The target is a DUF5405 domain-containing protein from Enterobacterales.

Target sequence: MMIHISIGKEFVITSDSLQFILNQKKIAQKGSKAGEEWLDPIGYFPSLNQLVTELVNRHARNSTVTSIAGLAAEIGSIGKLCQEAFSKHHPKAQ

Starting minibinder sequence: PSVKERIEKVANEVPELVKGMPPDDKEIVEVLAARLKQALKRSAEIAEIVAEIMVDVLNSIADQTKDKNFKKSIKDHAKRLNKLKEELKAAQ

A model of the two together, with the target as the first chain:
Amino acid sequence: MMIHISIGKEFVITSDSLQFILNQKKIAQKGSKAGEEWLDPIGYFPSLNQLVTELVNRHARNSTVTSIAGLAAEIGSIGKLCQEAFSKHHPKAQ
Amino acid sequence: PSVKERIEKVANEVPELVKGMPPDDKEIVEVLAARLKQALKRSAEIAEIVAEIMVDVLNSIADQTKDKNFKKSIKDHAKRLNKLKEELKAAQ
């Protein structure tokens, strides 16, 4: 089962045999491939529910002043949400 | 009926709407409809975001749909949802 779903101009959802993939849509700007669309994988998810959660979170971050990074900076003395806790969970393929 | 109730009605129509879709397309629309109903209970701002994503997904699926009548049905559903999303935003 394979999907290819565009989300606005920026994202494309695809899949392989085991995972759902959130891709960022890019346009090649150099060389013989200039103008060709390519997909930059930015997240891998075992379920569509998890992928949708990430999409919602990304859109919410763009529409609020309280980003995770901004929240960590504001709390930056002590506490469970401090910047050290966030950096400990280094973001790689989510 | 309130804007939220009308959006919930649109989400509840998804099971019938998706019957002609490939399995993964059907699943993502069903997930979005469920998340939309959940968000309506908790946050109009999150519901607006989920609805926006759902409109984009429906339009993408419609663009890949060859059957003219089914494509129109999907596009019409997306249009109704988008109008209600804008009404939800305006009511805030």

All structures and binding outcomes here are computed predictions, not measurements.

In the starting design, the first reference, Val57 of binder helix 3 rests against target Ile5 and Ile7. What does the mutation V57A do?

Prediction: Computed binding goes up, and this design becomes the reference. Ala57 only grazes target Ile5, Ser6 and Ile7, while binder Ile53 gains contact with Ile7. A smaller side chain may let the helix settle closer to this target strand.

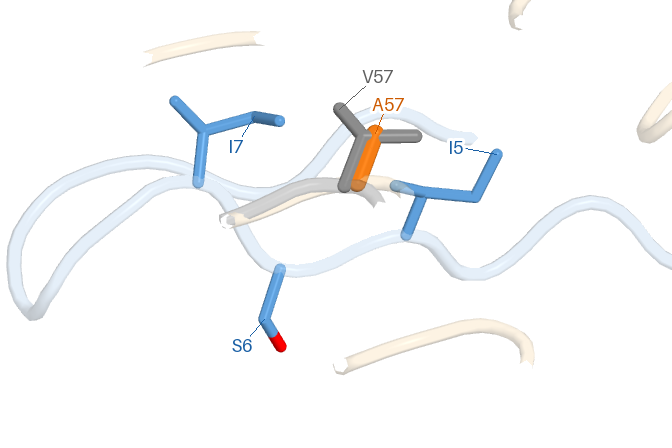
V57A beside target Ile5, Ser6 and Ile7, with the old side chain gray, the new one orange and target residues blue. Dashes in these pictures mark polar contacts in a single prediction; the discussion ignores those that don't recur across predictions.

Binder Asp56, in helix 3, touches target Ile7 and hydrogen bonds to the backbone of Gly8. How does D56W fare?

Prediction: The design is expected to be a much weaker binder, so Asp56 stays. It has no reliable placement on the target, possibly because tryptophan cannot reproduce the carboxylate's backbone hydrogen bond.

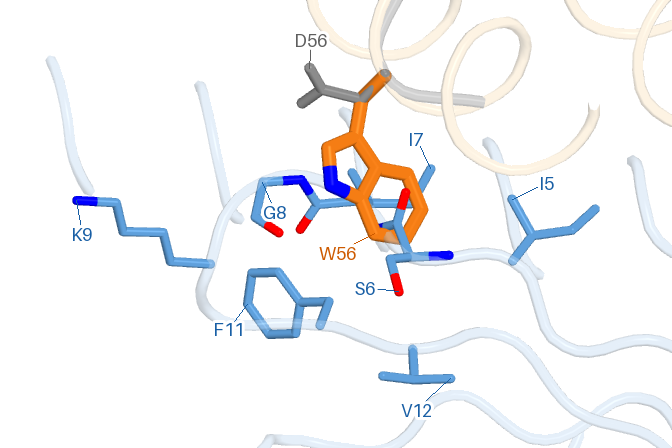
D56W overlaid on the reference pose, near target Ile7, Gly8 and their neighbors.

What if D56R puts arginine in place of the same aspartate, next to target Ile7 and Gly8?

Prediction: Computed binding goes down sharply, and the mutation is dropped. The pose is uncertain. Arginine reverses the charge and donates hydrogen bonds where the target backbone probably calls for an acceptor.

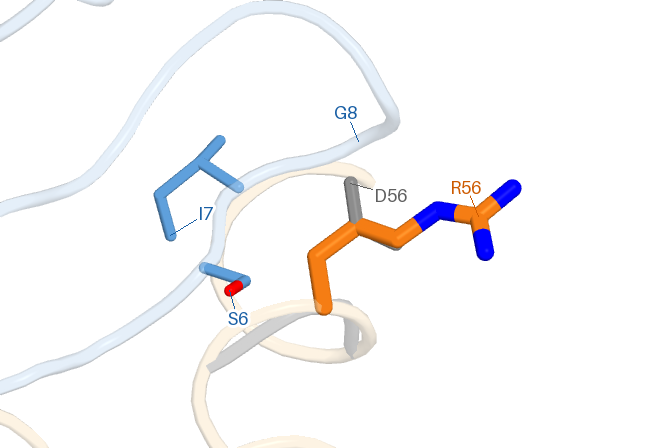
D56R overlaid on the reference pose, with target Ser6, Ile7 and Gly8.

Leu32 of binder helix 2 lies against target Val52. What follows from L32E?

Prediction: A far weaker binder is expected, and Leu32 remains. No dependable complex emerges, likely because burying a charge against the nonpolar valine is costly.

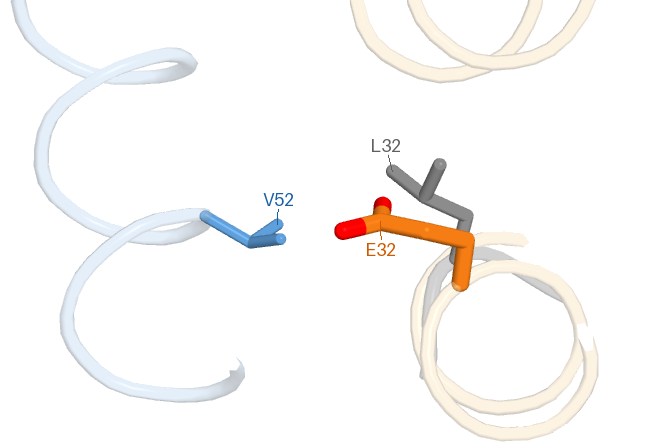
L32E superimposed on the reference pose, beside target Val52.

Arg35, in binder helix 2, hydrogen bonds to target Asn49, including its backbone, and to Thr53, against which it also rests. How does R35S compare with the reference?

Prediction: Computed binding goes down a long way, so arginine is kept. The binder shifts, leaving Ser35 just brushing target Cys82 and bringing binder Gln38 against target Leu81. Serine is probably too short to reach the polar partners that hold this helix in position.

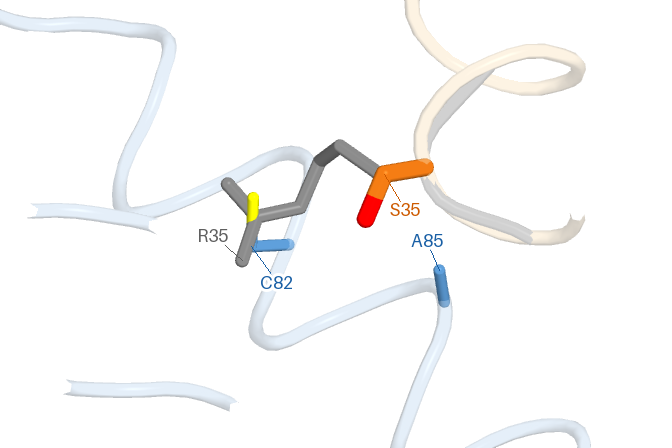
R35S near target Cys82 and Ala85, with the old binder overlaid on the new pose.

Glu45 of binder helix 3 makes only glancing contact with target Ser63. What happens when E45K reverses its charge?

Prediction: This design is expected to be a stronger binder and becomes the reference, carrying V57A and E45K. Lys45 touches Ser63 just as lightly, so the contacts do not explain the gain.

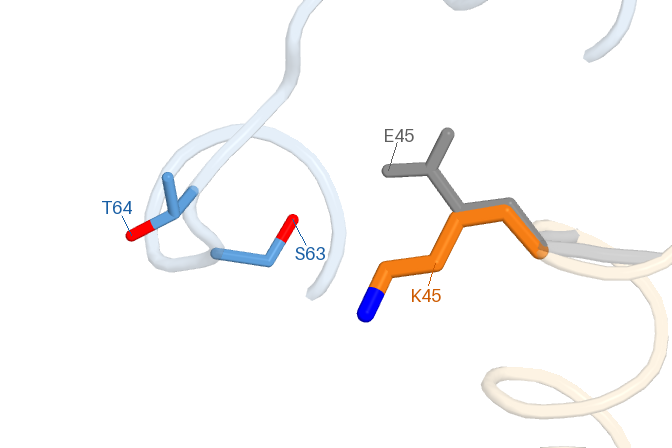
E45K near target Ser63 and Thr64, with the old binder overlaid on the new pose.

Binder Ile53, in helix 3, nestles among target Ile7, Leu55, Val56 and His59. What is the effect of I53M?

Prediction: Computed binding goes down, and isoleucine stays. Met53 reaches the same residues, but binder Ile49 loses contact with target Val56. The compact, branched isoleucine may fit this hydrophobic patch better than a longer, flexible chain.

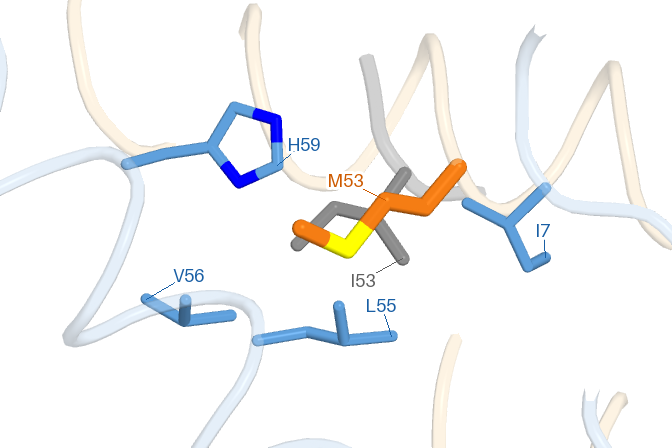
I53M among target Ile7, Leu55, Val56 and His59.

D56H replaces the binder aspartate that meets target Ile7 and the Gly8 backbone with histidine. Which way does binding move?

Prediction: Computed binding goes down steeply, leaving the reference unchanged. The binder cannot be placed with confidence. Histidine can form hydrogen bonds, but its ring presumably lacks the charge and geometry that suit this site.

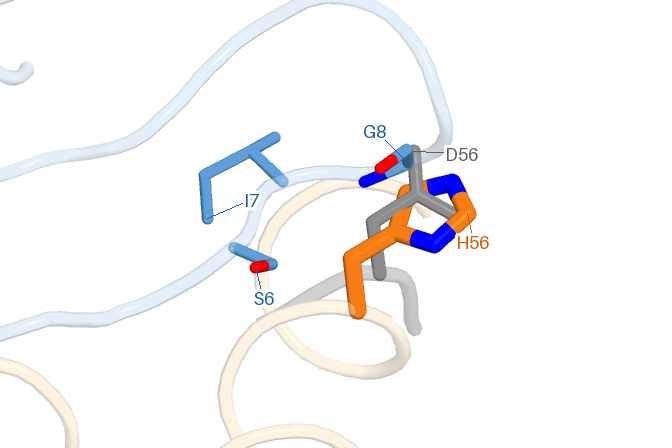
D56H with target Ser6, Ile7 and Gly8.

And if D56A trims that aspartate, beside target Ile7 and Gly8, to a methyl group?

Prediction: The design is expected to be a much weaker binder and is set aside. Its pose is unresolved. Since alanine adds no bulk, the missing carboxylate is a likelier cause than crowding.

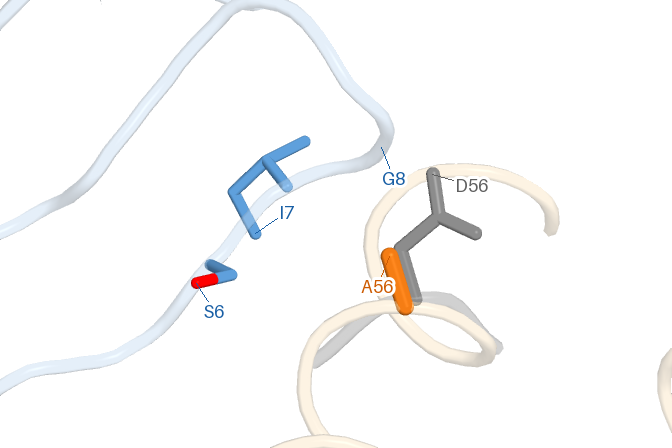
D56A beside target Ser6, Ile7 and Gly8.

Ile28 of binder helix 2 contacts target Ile5 and Leu48. What comes of exchanging it for its isomer in I28L?

Prediction: Computed binding goes up, and I28L joins V57A and E45K in the reference. Leu28 keeps those contacts and also reaches target Ile3 and Ile13. Branching farther from the backbone seems to let it fill this hydrophobic surface more completely.

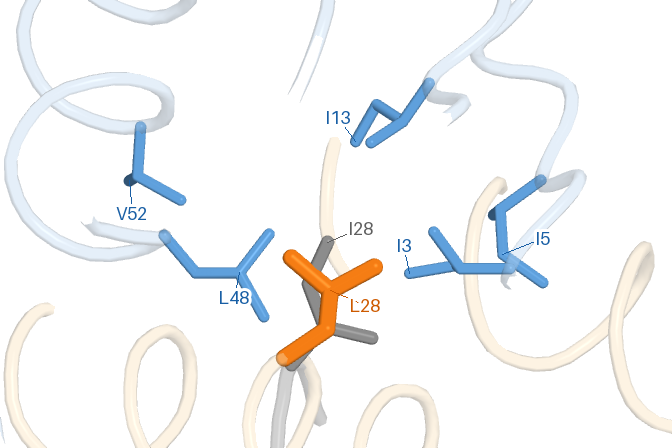
I28L among target Ile3, Ile5, Ile13, Leu48 and Val52.

Binder Arg35 now lies against target Val52, Thr53, Gly79 and Cys82 while hydrogen bonding to Asn49 and Thr53. What does R35K do?

Prediction: Computed binding is about the same, and the reference keeps arginine. Lys35 still bonds to Asn49 and Thr53 and touches Val52, though the backbone bond and the other packing are lost. Set beside the serine result, this suggests that a long, positive hydrogen bond donor is what matters.

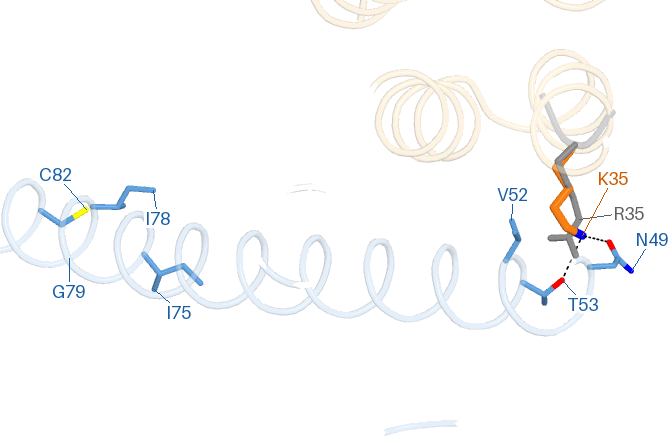
R35K with target residues including Asn49, Val52, Thr53, Gly79 and Cys82.

Ala39, in binder helix 2, scarcely reaches target Ile78. How does the design with A39L fare?

Prediction: It is expected to bind about as well as the reference, and the mutation is not carried forward. Leu39 makes fuller contact with Ile78, but extra hydrophobic contact here apparently adds little.

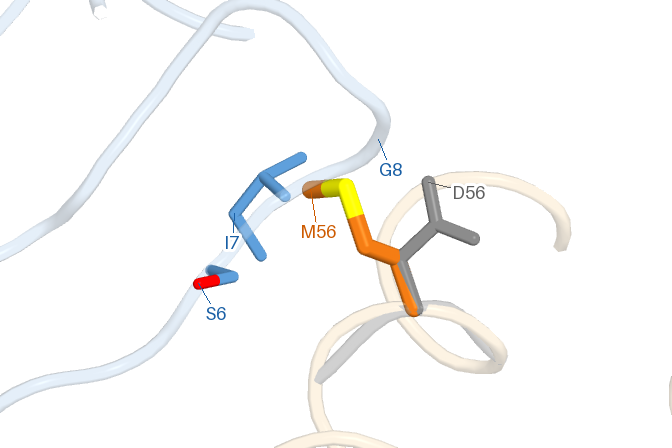
A39L next to target Ile78.

Val50 of binder helix 3 sits against target Val56. Does V50M change computed binding?

Prediction: It holds roughly steady, so valine stays. Met50 still meets Val56, while binder Val31 gains contact with target Phe86, and binder Arg35 with target Ile78. The site seems to have room for a longer nonpolar chain without rewarding it.

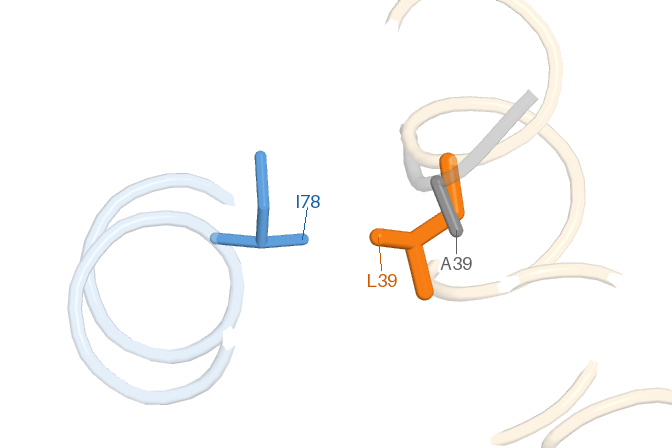
V50M beside target Val52 and Val56.

What results when D56M swaps the binder aspartate at target Ile7 and Gly8 for a flexible, nonpolar chain?

Prediction: A much weaker binder is expected, and the reference stands. No trustworthy pose is found. Methionine could in principle lie against Ile7, but that probably cannot make up for losing the bond to Gly8.

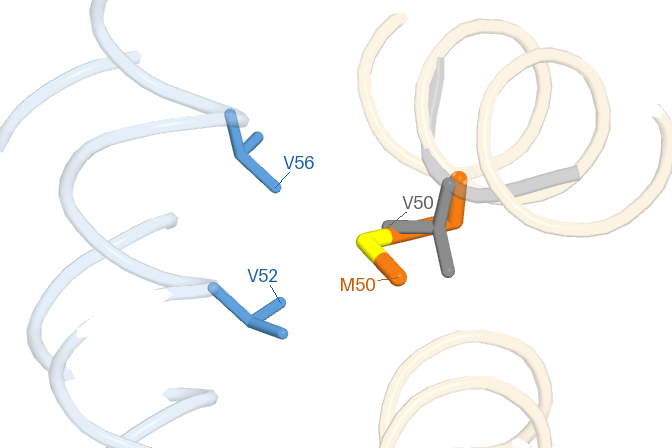
D56M overlaid on the reference pose, near target Ser6, Ile7 and Gly8.

Leucine branches much as aspartate does. How does D56L perform in place of the binder's contact with target Ile7 and Gly8?

Prediction: Computed binding goes far down, and the mutation is discarded. The binder's position is again uncertain, suggesting that a similar outline without the polar chemistry is not enough.

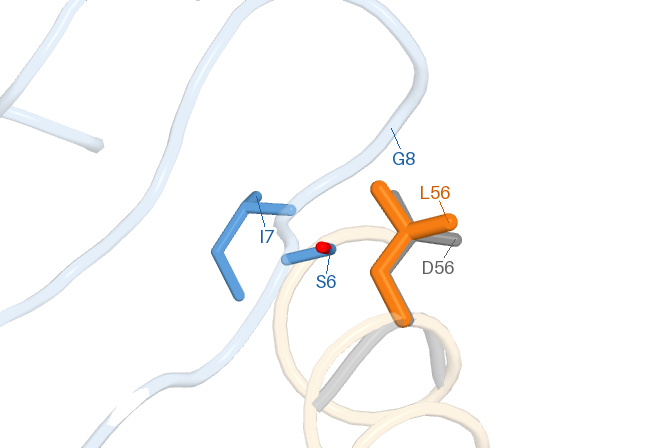
D56L superimposed on the reference pose, with target Ser6, Ile7 and Gly8.

Asp24 of binder helix 2 touches target Ile3 and Phe20. What happens when D24G removes its side chain?

Prediction: Computed binding is essentially unchanged, and Asp24 is retained. Gly24 only skims target Met1, Ile3 and Leu48. Binder Lys45 gains a hydrogen bond to target Ser63, while binder Leu28, Arg35 and Val50 lose their packing with target Ile3, Val52 and Val56, respectively. These changes may offset one another, or the aspartate may simply contribute little.

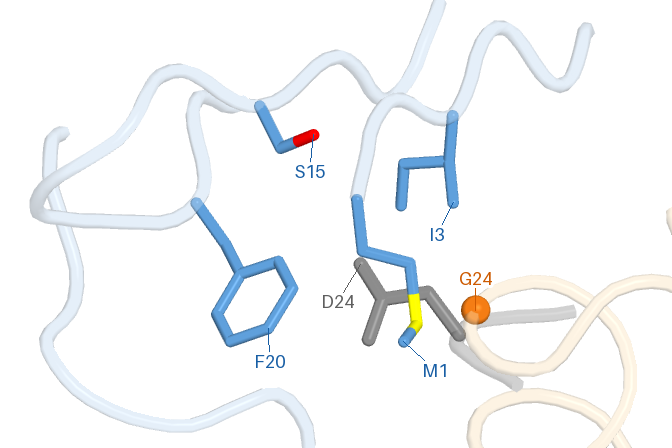
D24G near target Met1, Ile3, Ser15 and Phe20.

D56N turns the binder carboxylate beside target Ile7 and the Gly8 backbone into an amide of nearly equal size. What is the result?

Prediction: The design is expected to be a far weaker binder, so aspartate remains. No convincing pose emerges. Asparagine can still accept a hydrogen bond, which points to the negative charge itself as important, perhaps because it strengthens the bond to the backbone.

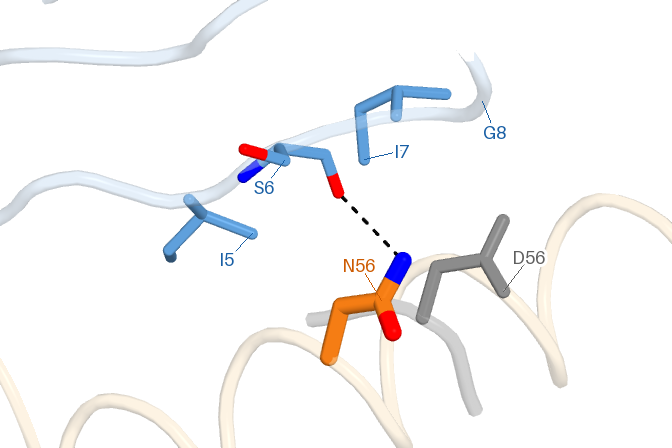
D56N with target Ile5, Ser6, Ile7 and Gly8.

How does the design respond to I53E, at the binder isoleucine that contacts target Ile7, Leu55, Val56 and His59?

Prediction: Computed binding goes down greatly, and Ile53 is kept. The complex has no reliable arrangement. Glutamate likely gives up the close nonpolar fit and brings a charge into a largely hydrophobic patch.

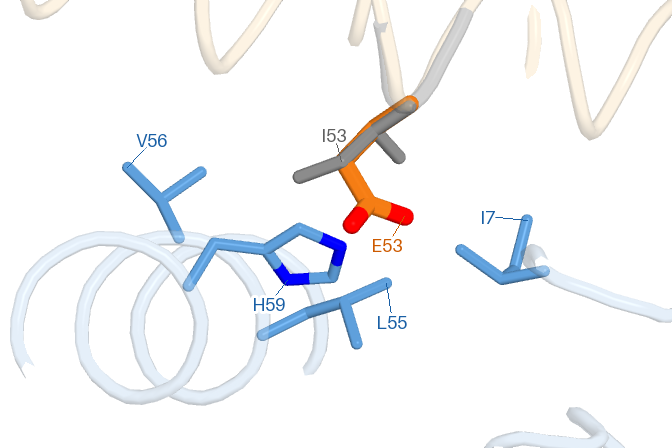
I53E overlaid on the reference pose, among target Ile7, Leu55, Val56 and His59.

Binder Ala57, in helix 3, lightly touches target Ile5, Ser6 and Ile7. What does A57R do?

Prediction: A much weaker binder is expected, and alanine stays. The binder cannot be positioned reliably. A long, charged side chain probably has no room between helix and strand, consistent with alanine's advantage over valine.

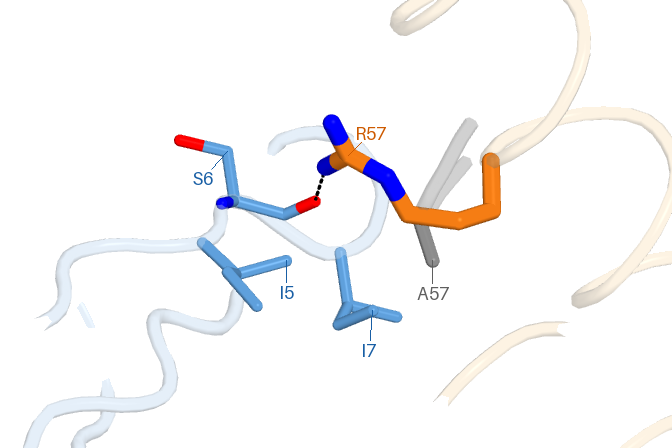
A57R beside target Ile5, Ser6 and Ile7.

The best design overall carries V57A, E45K and I28L. It is expected to be a far stronger binder than the start, and its interface is predicted with confidence.

Final sequence: PSVKERIEKVANEVPELVKGMPPDDKELVEVLAARLKQALKRSAKIAEIVAEIMVDALNSIADQTKDKNFKKSIKDHAKRLNKLKEELKAAQ

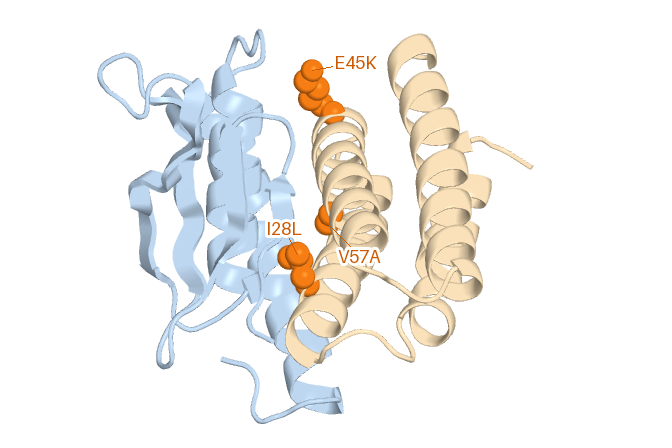
The whole final complex, with the target pale blue, the binder pale orange and the side chains changed by I28L, E45K and V57A as orange spheres.

Against this target, the predictions favor a closely fitted hydrophobic face on binder helices 2 and 3. Leucine at binder position 28 spans target Ile3, Ile5, Ile13 and Leu48, leucine at 32 covers target Val52, and isoleucine at 53 fits among target Ile7, Leu55, Val56 and His59. Position 57, facing the target strand, does best with the small alanine.

They also favor specific polar anchors. Binder position 56 needs aspartate, which bonds to the backbone of target Gly8, and no tested replacement comes close, not even asparagine. Position 35 needs a long donor, arginine or lysine, to reach target Asn49 and Thr53. Lysine is preferred to glutamate at binder position 45, for reasons the contacts leave unclear. In the final model, binder Arg42 also forms a salt bridge with target Glu74, and binder Ile46 lies against target Leu71, Glu74, Ile75 and Ile78, though no mutation tests either.

The predictions argue against replacing binder Asp56, shortening position 35 to serine, putting glutamate at 32 or 53, using methionine at 53, or crowding position 57. Larger nonpolar side chains at 39 and 50, and glycine at 24, are tolerated but bring no computed gain.